# Editing a minibinder against an AsnC family regulator

The target is a putative AsnC family transcriptional regulator from Gammaproteobacteria: MDKFDQNILACLTENARQSNAEIARKVGLSRSAVSERIRKMEEKGLILGYRADLTPQESKVAAYFQLYFSQSCCDEVEVIIRPYTEIKSCHSTSGDVDMIIFAEAEGITELNELRNRLEKLPKLTRIVTHTVLEERIRR

The starting minibinder has 63 residues: DDADEPARQVLRLRRGGRLLVIENGFDPRAYSPAERRRLSRRQRRILEEQAAYFDRLAAEAAQ

Backbone model:
């Protein structure tokens, strides 16, 4: 990744709806050069996709789940939880907690249905639910 | 009631001979009336619904 690619990514991070012509002026390339570089970054998986940031729906809820396992099994767990679309991020972490999941659901019932599924994960010894009260900062 | 630590609902289950600890990170019944007044109506409902769910889990496990 060169400096032009880094500058293109910065433009897209600020406003992904910018035209290739706008980006080209900012980074000092032709429109076609910007288009080609973006396409390659998408193909390589450097750009995973684009989405809108939306006002949260009043009925939706979110939680963090802290998972503790008796043995290391992160790869096995990942395969099991990959289909759970409520999960928005899952990180293996250092320290006492082995894995932290952030999830969103349509309501508290649906959030607990997800927790019920997570309870069945292999080697799980403890799960702690921290239900989100308020989003303070979003980047 | 440890004043230095948030109250939690903790359920200990046996599954396949294994102990599983399930926790709700906060029990709203530990809040004072003043603390509860600082929560929005939505925040109170979320906390109370979650605590009630864990109460039902605990009652079911005791049977």
């Amino acid at each position: 990744m060169d400096k032009f690619d880094q500058n293109i990514l910065a433009c897209l991070t600020e406003n992904a709806r910018q035209s290739n012509a706008e980006i080209a002026r900012k980074v000092g390339l032709s429109r076609s050069a910007v288009s080609e570089r973006i396409r390659k970054m998408e193909e390589k998986g450097l750009i995973l996709g684009y989405r809108a940031d939306l006002t949260p729906q009043e009925s939706k809820v979110a939680a963090y789940f802290q998972l503790y396992f008796s043995q290391s099994c992160c790869d096995e767990v990942e395969v099991i939880i990959r289909p759970y679309t409520e999960i928005k991020s899952c990180h293996s972490t250092s320290g006492d907690v082995d894995m932290i999941i952030f999830a969103e659901a349509e309501g508290i019932t649906e959030l607990n249905e997800l927790r019920n599924r997570l309870e069945k994960l292999p080697k799980l010894t403890r799960i702690v639910t921290h239900t989100v009260l308020e989003e303070r900062i979003r980047r | 009631d440890d004043a230095d630590e948030p109250a939690r609902q903790v359920l200990r289950l046996r599954r396949g001979g294994r102990l599983l600890v399930i926790e709700n990170g906060f029990d709203p019944r530990a809040y004072s009336p003043a603390e509860r007044r600082r929560l929005s109506r939505r925040q109170r409902r979320i906390l109370e619904e979650q605590a009630a769910y864990f109460d039902r889990l605990a009652a079911e496990a005791a049977q």

The site centres on a target strand running from Thr125 to Thr131, which pairs with the binder's second strand through backbone hydrogen bonds. The binder's second helix lies against target Ile108, Asn112, Val61 and Leu133.

All structures and outcomes here are computed predictions, untested by experiment. Each design is compared with the parent sequence, the best one so far.

## Ile22 to Met, Arg42 to Lys

This design is expected to reduce affinity. In the parent, binder Ile22 rests against target Arg115, Glu119 and Ile127, while binder Arg42 hydrogen bonds to the target backbone at Glu58 and Lys60. The edited binder cannot be placed reliably, so its contacts offer no explanation. Neither edit is kept.

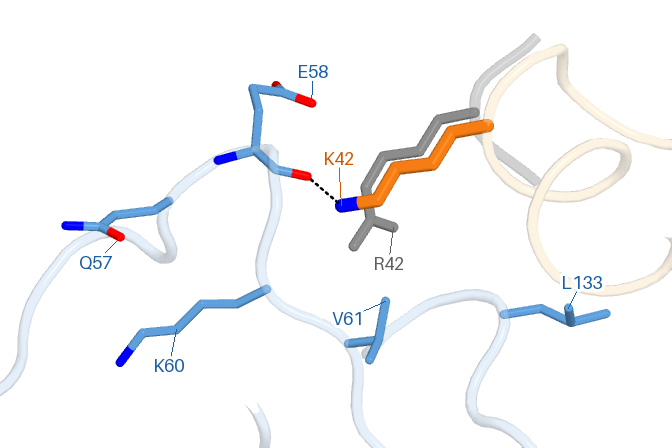
Arg42 to Lys near target Glu58 and Lys60, with the old side chain gray, the new one orange and target residues blue. Each close-up shows one of several predicted models, with close polar atoms joined by dashes; the text counts only contacts that most of the models share.

## Leu13 to Val, Gly25 to Ser

These edits are expected to enhance affinity, and both enter the parent sequence. Binder Ser25 keeps glycine's backbone pairing with target Thr129, adds hydrogen bonds to that backbone and to target His130, and nestles against the histidine. Binder position 13 has no lasting target contact before or after. A small side chain at 25 is therefore the likelier source of the gain, though it is not tested alone.

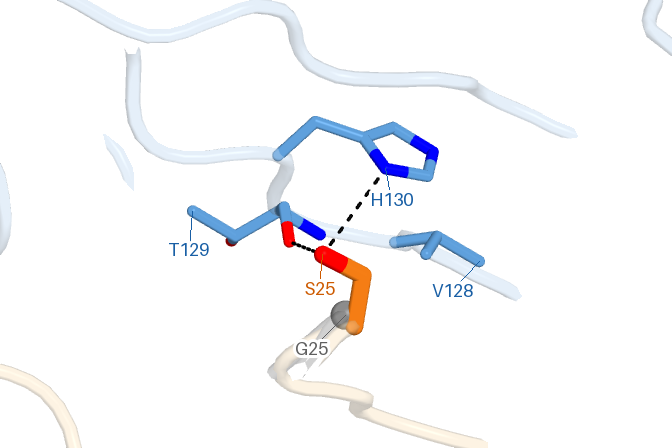
Gly25 to Ser beside target Val128, Thr129 and His130.

## Ser25 to Leu, Glu49 to Tyr

Affinity is expected to fall sharply, and the parent stands. Binder Leu25 retains the backbone pairing and touches target Val128 and His130, but lacks serine's extra hydrogen bonds. Binder Tyr49 meets target Ile108, as glutamate does. Either replacement may be too bulky for its place.

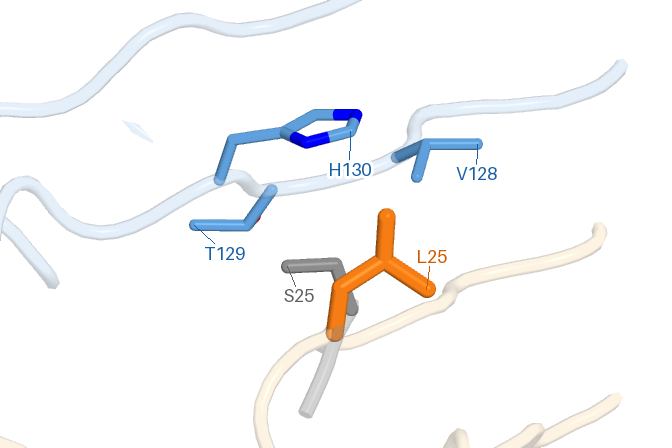
Ser25 to Leu beside target Val128, Thr129 and His130.

## Ser25 to Ala, Ser32 to Thr

Expected affinity is essentially unchanged, so the parent stays. Binder Ala25 still pairs with target Thr129 and touches His130, while binder position 32 makes no steady contact. Losing serine's hydroxyl at little apparent cost suggests that small size matters more here than the extra hydrogen bonds.

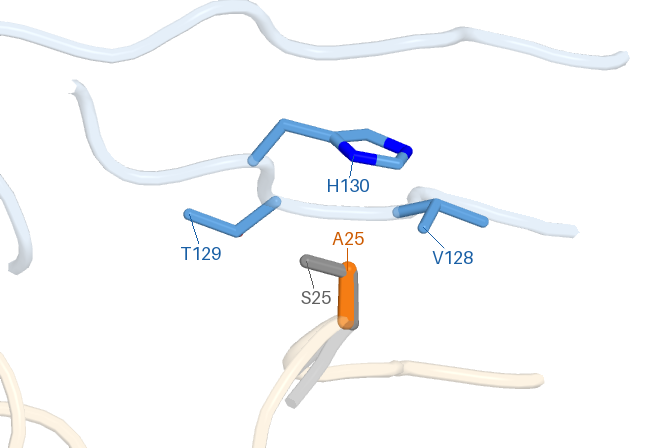
Ser25 to Ala with target Thr129 and His130.

## Arg18 to Lys, Tyr53 to His

The pair is expected to reduce affinity and is dropped. Binder Lys18 loses arginine's contact with target Lys123, whereas binder His53 still reaches target Asn112. The lost contact or the smaller ring could be responsible.

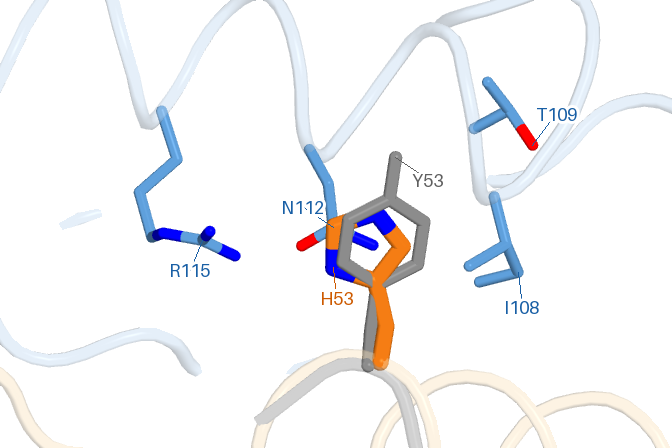
Tyr53 to His near target Ile108, Asn112 and Arg115.

## Arg18 to Lys, Leu47 to Ile

This design is expected to leave affinity about level, and it is not adopted. The contact with target Lys123 disappears again, and binder Ile47 preserves leucine's hydrophobic contact with target Leu133. Lysine at 18 thus seems tolerable, which points to binder His53 as the previous design's weakness.

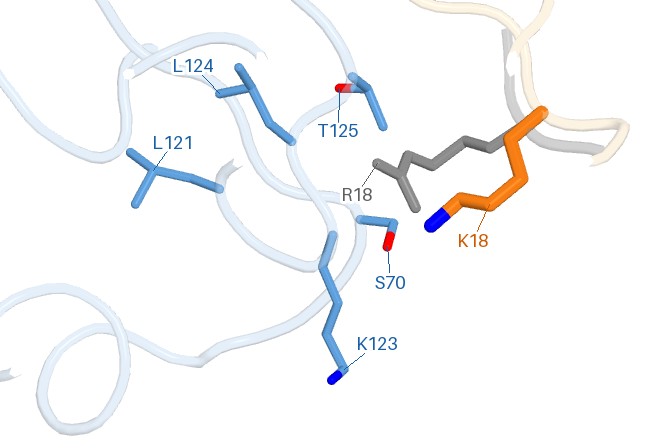
Arg18 to Lys near target Lys123, Leu124 and Thr125.

## Leu20 to Asp, Asn24 to Tyr

A large reduction in affinity is expected, and both edits are discarded. Binder Leu20 ordinarily sits against target Glu119, Leu124 and Thr125, while binder Asn24 only grazes target Thr129 and Thr131. No dependable arrangement emerges for the new complex. Aspartate may be repelled by target Glu119, and tyrosine may crowd the paired strands.

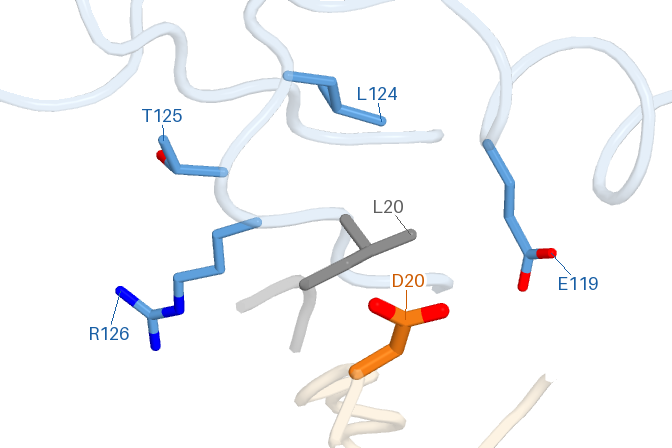
Leu20 to Asp among target Glu119, Leu124 and Thr125.

## Leu19 to Pro, Glu48 to Asp

Together these are expected to enhance affinity, giving a new parent sequence. Binder Pro19 only brushes target Leu124 and Thr125, and position 48 of the binder stays out of steady contact. Binder Leu20 gains a contact with target Arg126. Proline restricts the backbone and might hold the strand in a useful shape, but the contacts do not establish a cause.

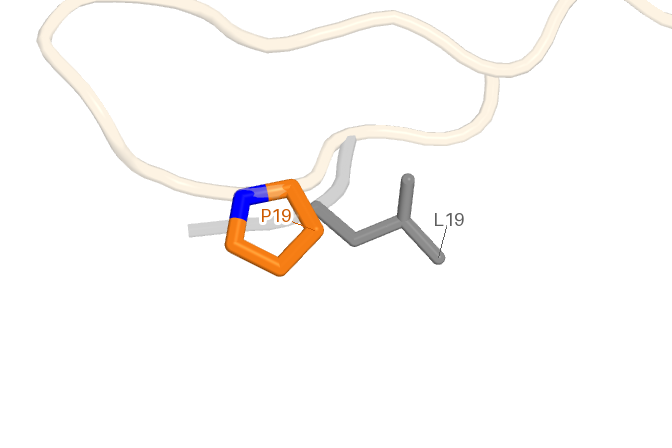
Leu19 to Pro, with no target residue close enough to be drawn.

## Gln43 to Phe, Gln50 to Glu

These edits are expected to reduce affinity greatly and are left behind. Binder Glu50 exchanges hydrogen bonds to target Asn112 and Thr131 for a salt bridge with target Arg115. Binder Phe43 still meets target Leu133, but binder Leu47 no longer does. An amide can both donate and accept hydrogen bonds, so a carboxylate at 50 may be a poor substitute despite its charge pairing.

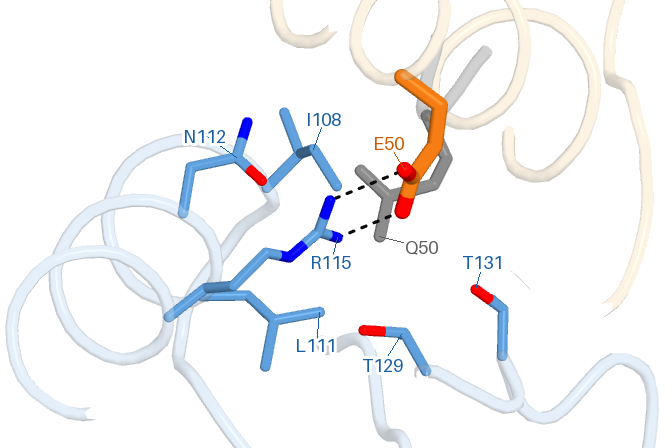
Gln50 to Glu near target Asn112, Arg115 and Thr131.

## Arg18 to Lys, Gln50 to Arg

Lower affinity is expected, and the parent is retained. Binder Arg50 keeps a hydrogen bond to target Asn112, loses the one to Thr131, and brings positive charge close to target Arg115. Since binder Lys18 appears tolerable in an earlier design, the change at 50 is the more probable cause.

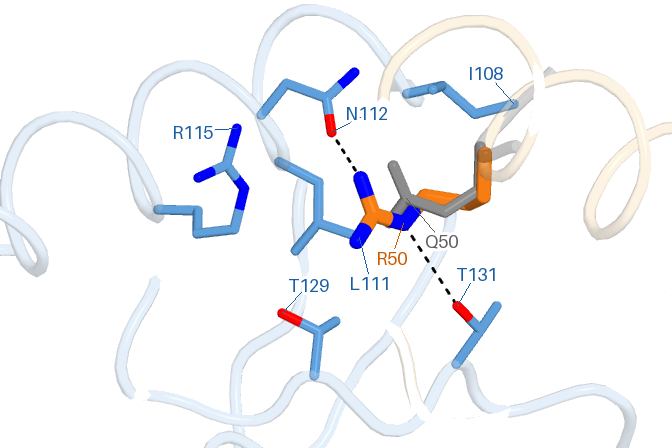
Gln50 to Arg near target Asn112, Arg115 and Thr131.

## Ile22 to Met, Asn24 to Phe

This combination is expected to reduce affinity substantially, so it is set aside. Binder Met22 preserves contact with target Glu119 and Ile127, and binder Phe24 leans on target Arg115 and Thr129. Elsewhere, binder Arg42 loses a salt bridge with target Glu58. Methionine at 22 and an aromatic ring at 24 each recur in poorer designs, but their effects cannot be separated.

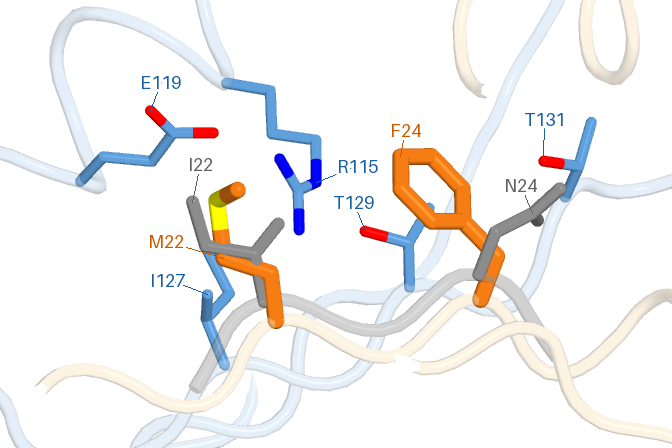
Ile22 to Met and Asn24 to Phe with target Arg115, Glu119, Ile127 and Thr129.

## Arg15 to Gln, Phe54 to Leu

Enhanced affinity is expected, and both edits carry forward. Binder Gln15 gives up a salt bridge with target Glu119, while binder Leu54, like phenylalanine, hardly reaches target Arg115. Binder Gln50 now hydrogen bonds to that arginine, and binder Tyr53 lies against it and bonds to the backbone of target Asn116. The pair may help indirectly, by letting the binder's helix settle against the target's.

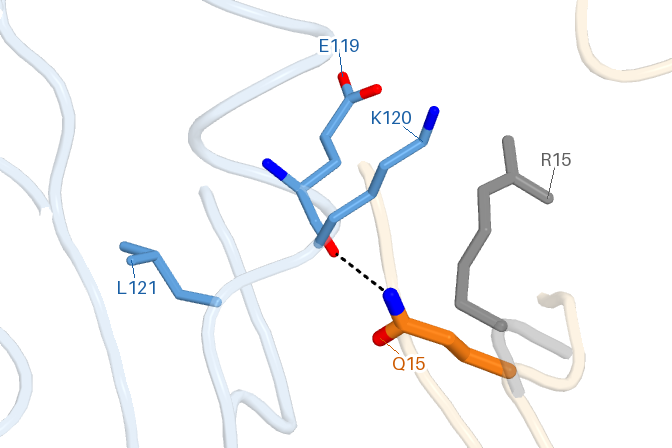
Arg15 to Gln near target Glu119 and Lys120.

## Gln15 to Tyr, Tyr53 to Leu

The design is expected to reduce affinity and is not kept. Binder Tyr15 gains a hydrogen bond to target Glu119. Binder Leu53, however, touches only target Asn112, losing tyrosine's contacts with Arg115, Asn116 and Glu119. Those losses plausibly outweigh the new bond.

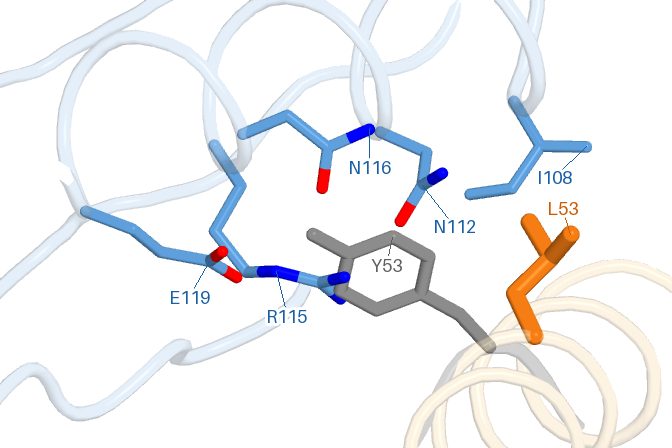
Tyr53 to Leu facing target Asn112, Arg115, Asn116 and Glu119.

## Val21 to Ser, Tyr53 to Arg

Affinity is expected to decline, leaving the parent in place. Binder Ser21 maintains backbone pairing with target Thr125 and Ile127, although serine generally favors strands less than valine does. Binder Arg53 forms a salt bridge with target Glu119 but also approaches target Arg115. Charge repulsion, a less stable strand, or both could explain the decline.

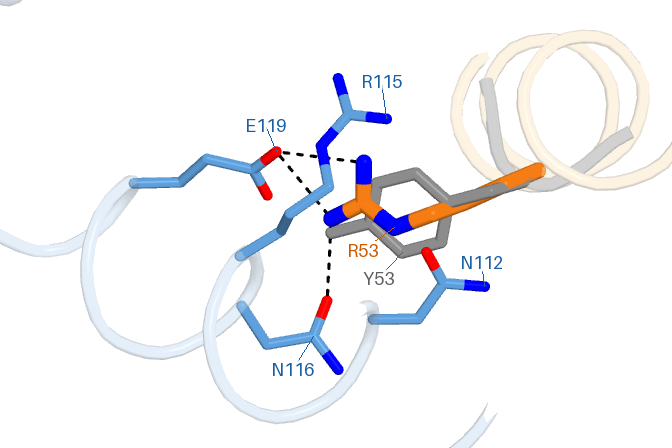
Tyr53 to Arg facing target Arg115 and Glu119.

## Gln15 to Tyr, Arg42 to Tyr

A steep drop in affinity is expected, and neither edit survives. In the parent, binder Gln15 skims target Glu119 and Lys120, and binder Arg42 bonds to the backbone of target Glu58 and Lys60. The new complex is too uncertain to interpret, though both designs that replace Arg42 share this problem, hinting that it helps anchor the binder.

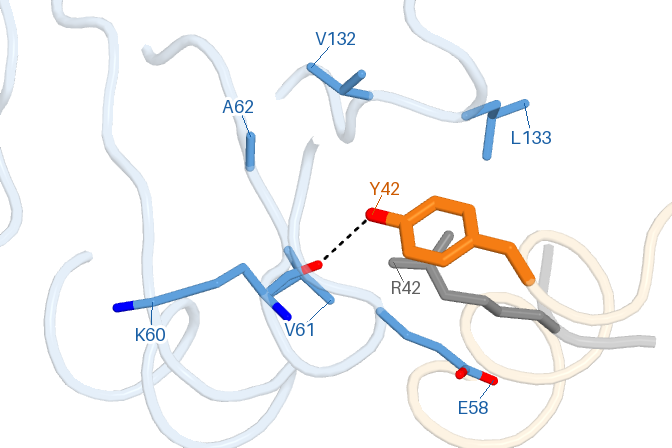
Arg42 to Tyr near target Glu58, Lys60 and Val61.

## Gln15 to Arg, Gln43 to Gly

The edits are expected to reduce affinity severely and are rejected. Binder Arg15 restores the salt bridge with target Glu119, but binder Gly43 nearly loses touch with target Leu133, and binder Asn24 and Gln50 lose their hydrogen bonds to target Arg115. Glycine may loosen the helix, and arginine may undo part of the earlier gain.

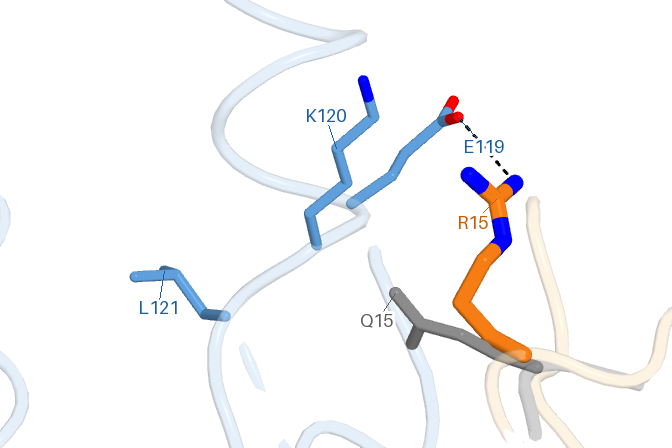
Gln15 to Arg near target Glu119 and Lys120.

## The resulting sequence

The best design carries Leu13 to Val, Arg15 to Gln, Leu19 to Pro, Gly25 to Ser, Glu48 to Asp and Phe54 to Leu. Its interface is confidently modelled, and its expected affinity is far above that of the start.

Its sequence is: DDADEPARQVLRVRQGGRPLVIENSFDPRAYSPAERRRLSRRQRRILDEQAAYLDRLAAEAAQ

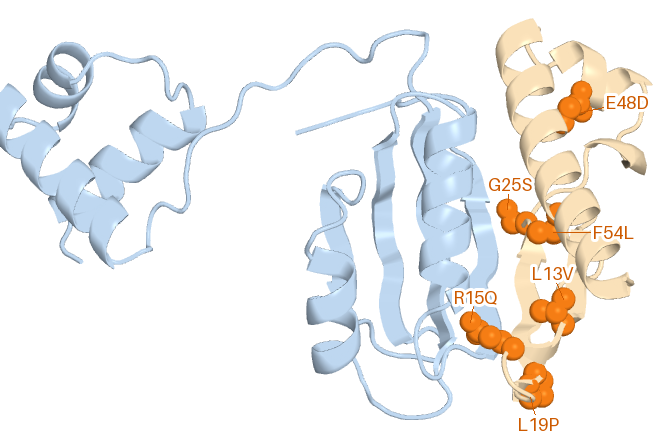
The final complex, with the target pale blue, the binder pale orange and side chains that differ from the start as orange spheres.

## What this target wants from a binder

The predictions favor a binder whose backbone at 21, 23 and 25 pairs with target Thr125, Ile127 and Thr129. Along this stretch, the best design has hydrophobic Leu20, Val21 and Ile22, a glutamate at 23 opposite target Arg126, and a small residue at 25, where serine and alanine fare similarly.

On the binder's helix, they favor Arg42 and Gln43 for bonding to the target backbone, leucine or isoleucine at 47, neutral Gln50, and Tyr53 with its ring and hydroxyl.

They disfavor aspartate at 20, bulk at 24 or 25, glycine at 43, and charged replacements at 50 or 53 near target Arg115, even when a salt bridge results. Because the edits come in pairs, each of these preferences remains an inference.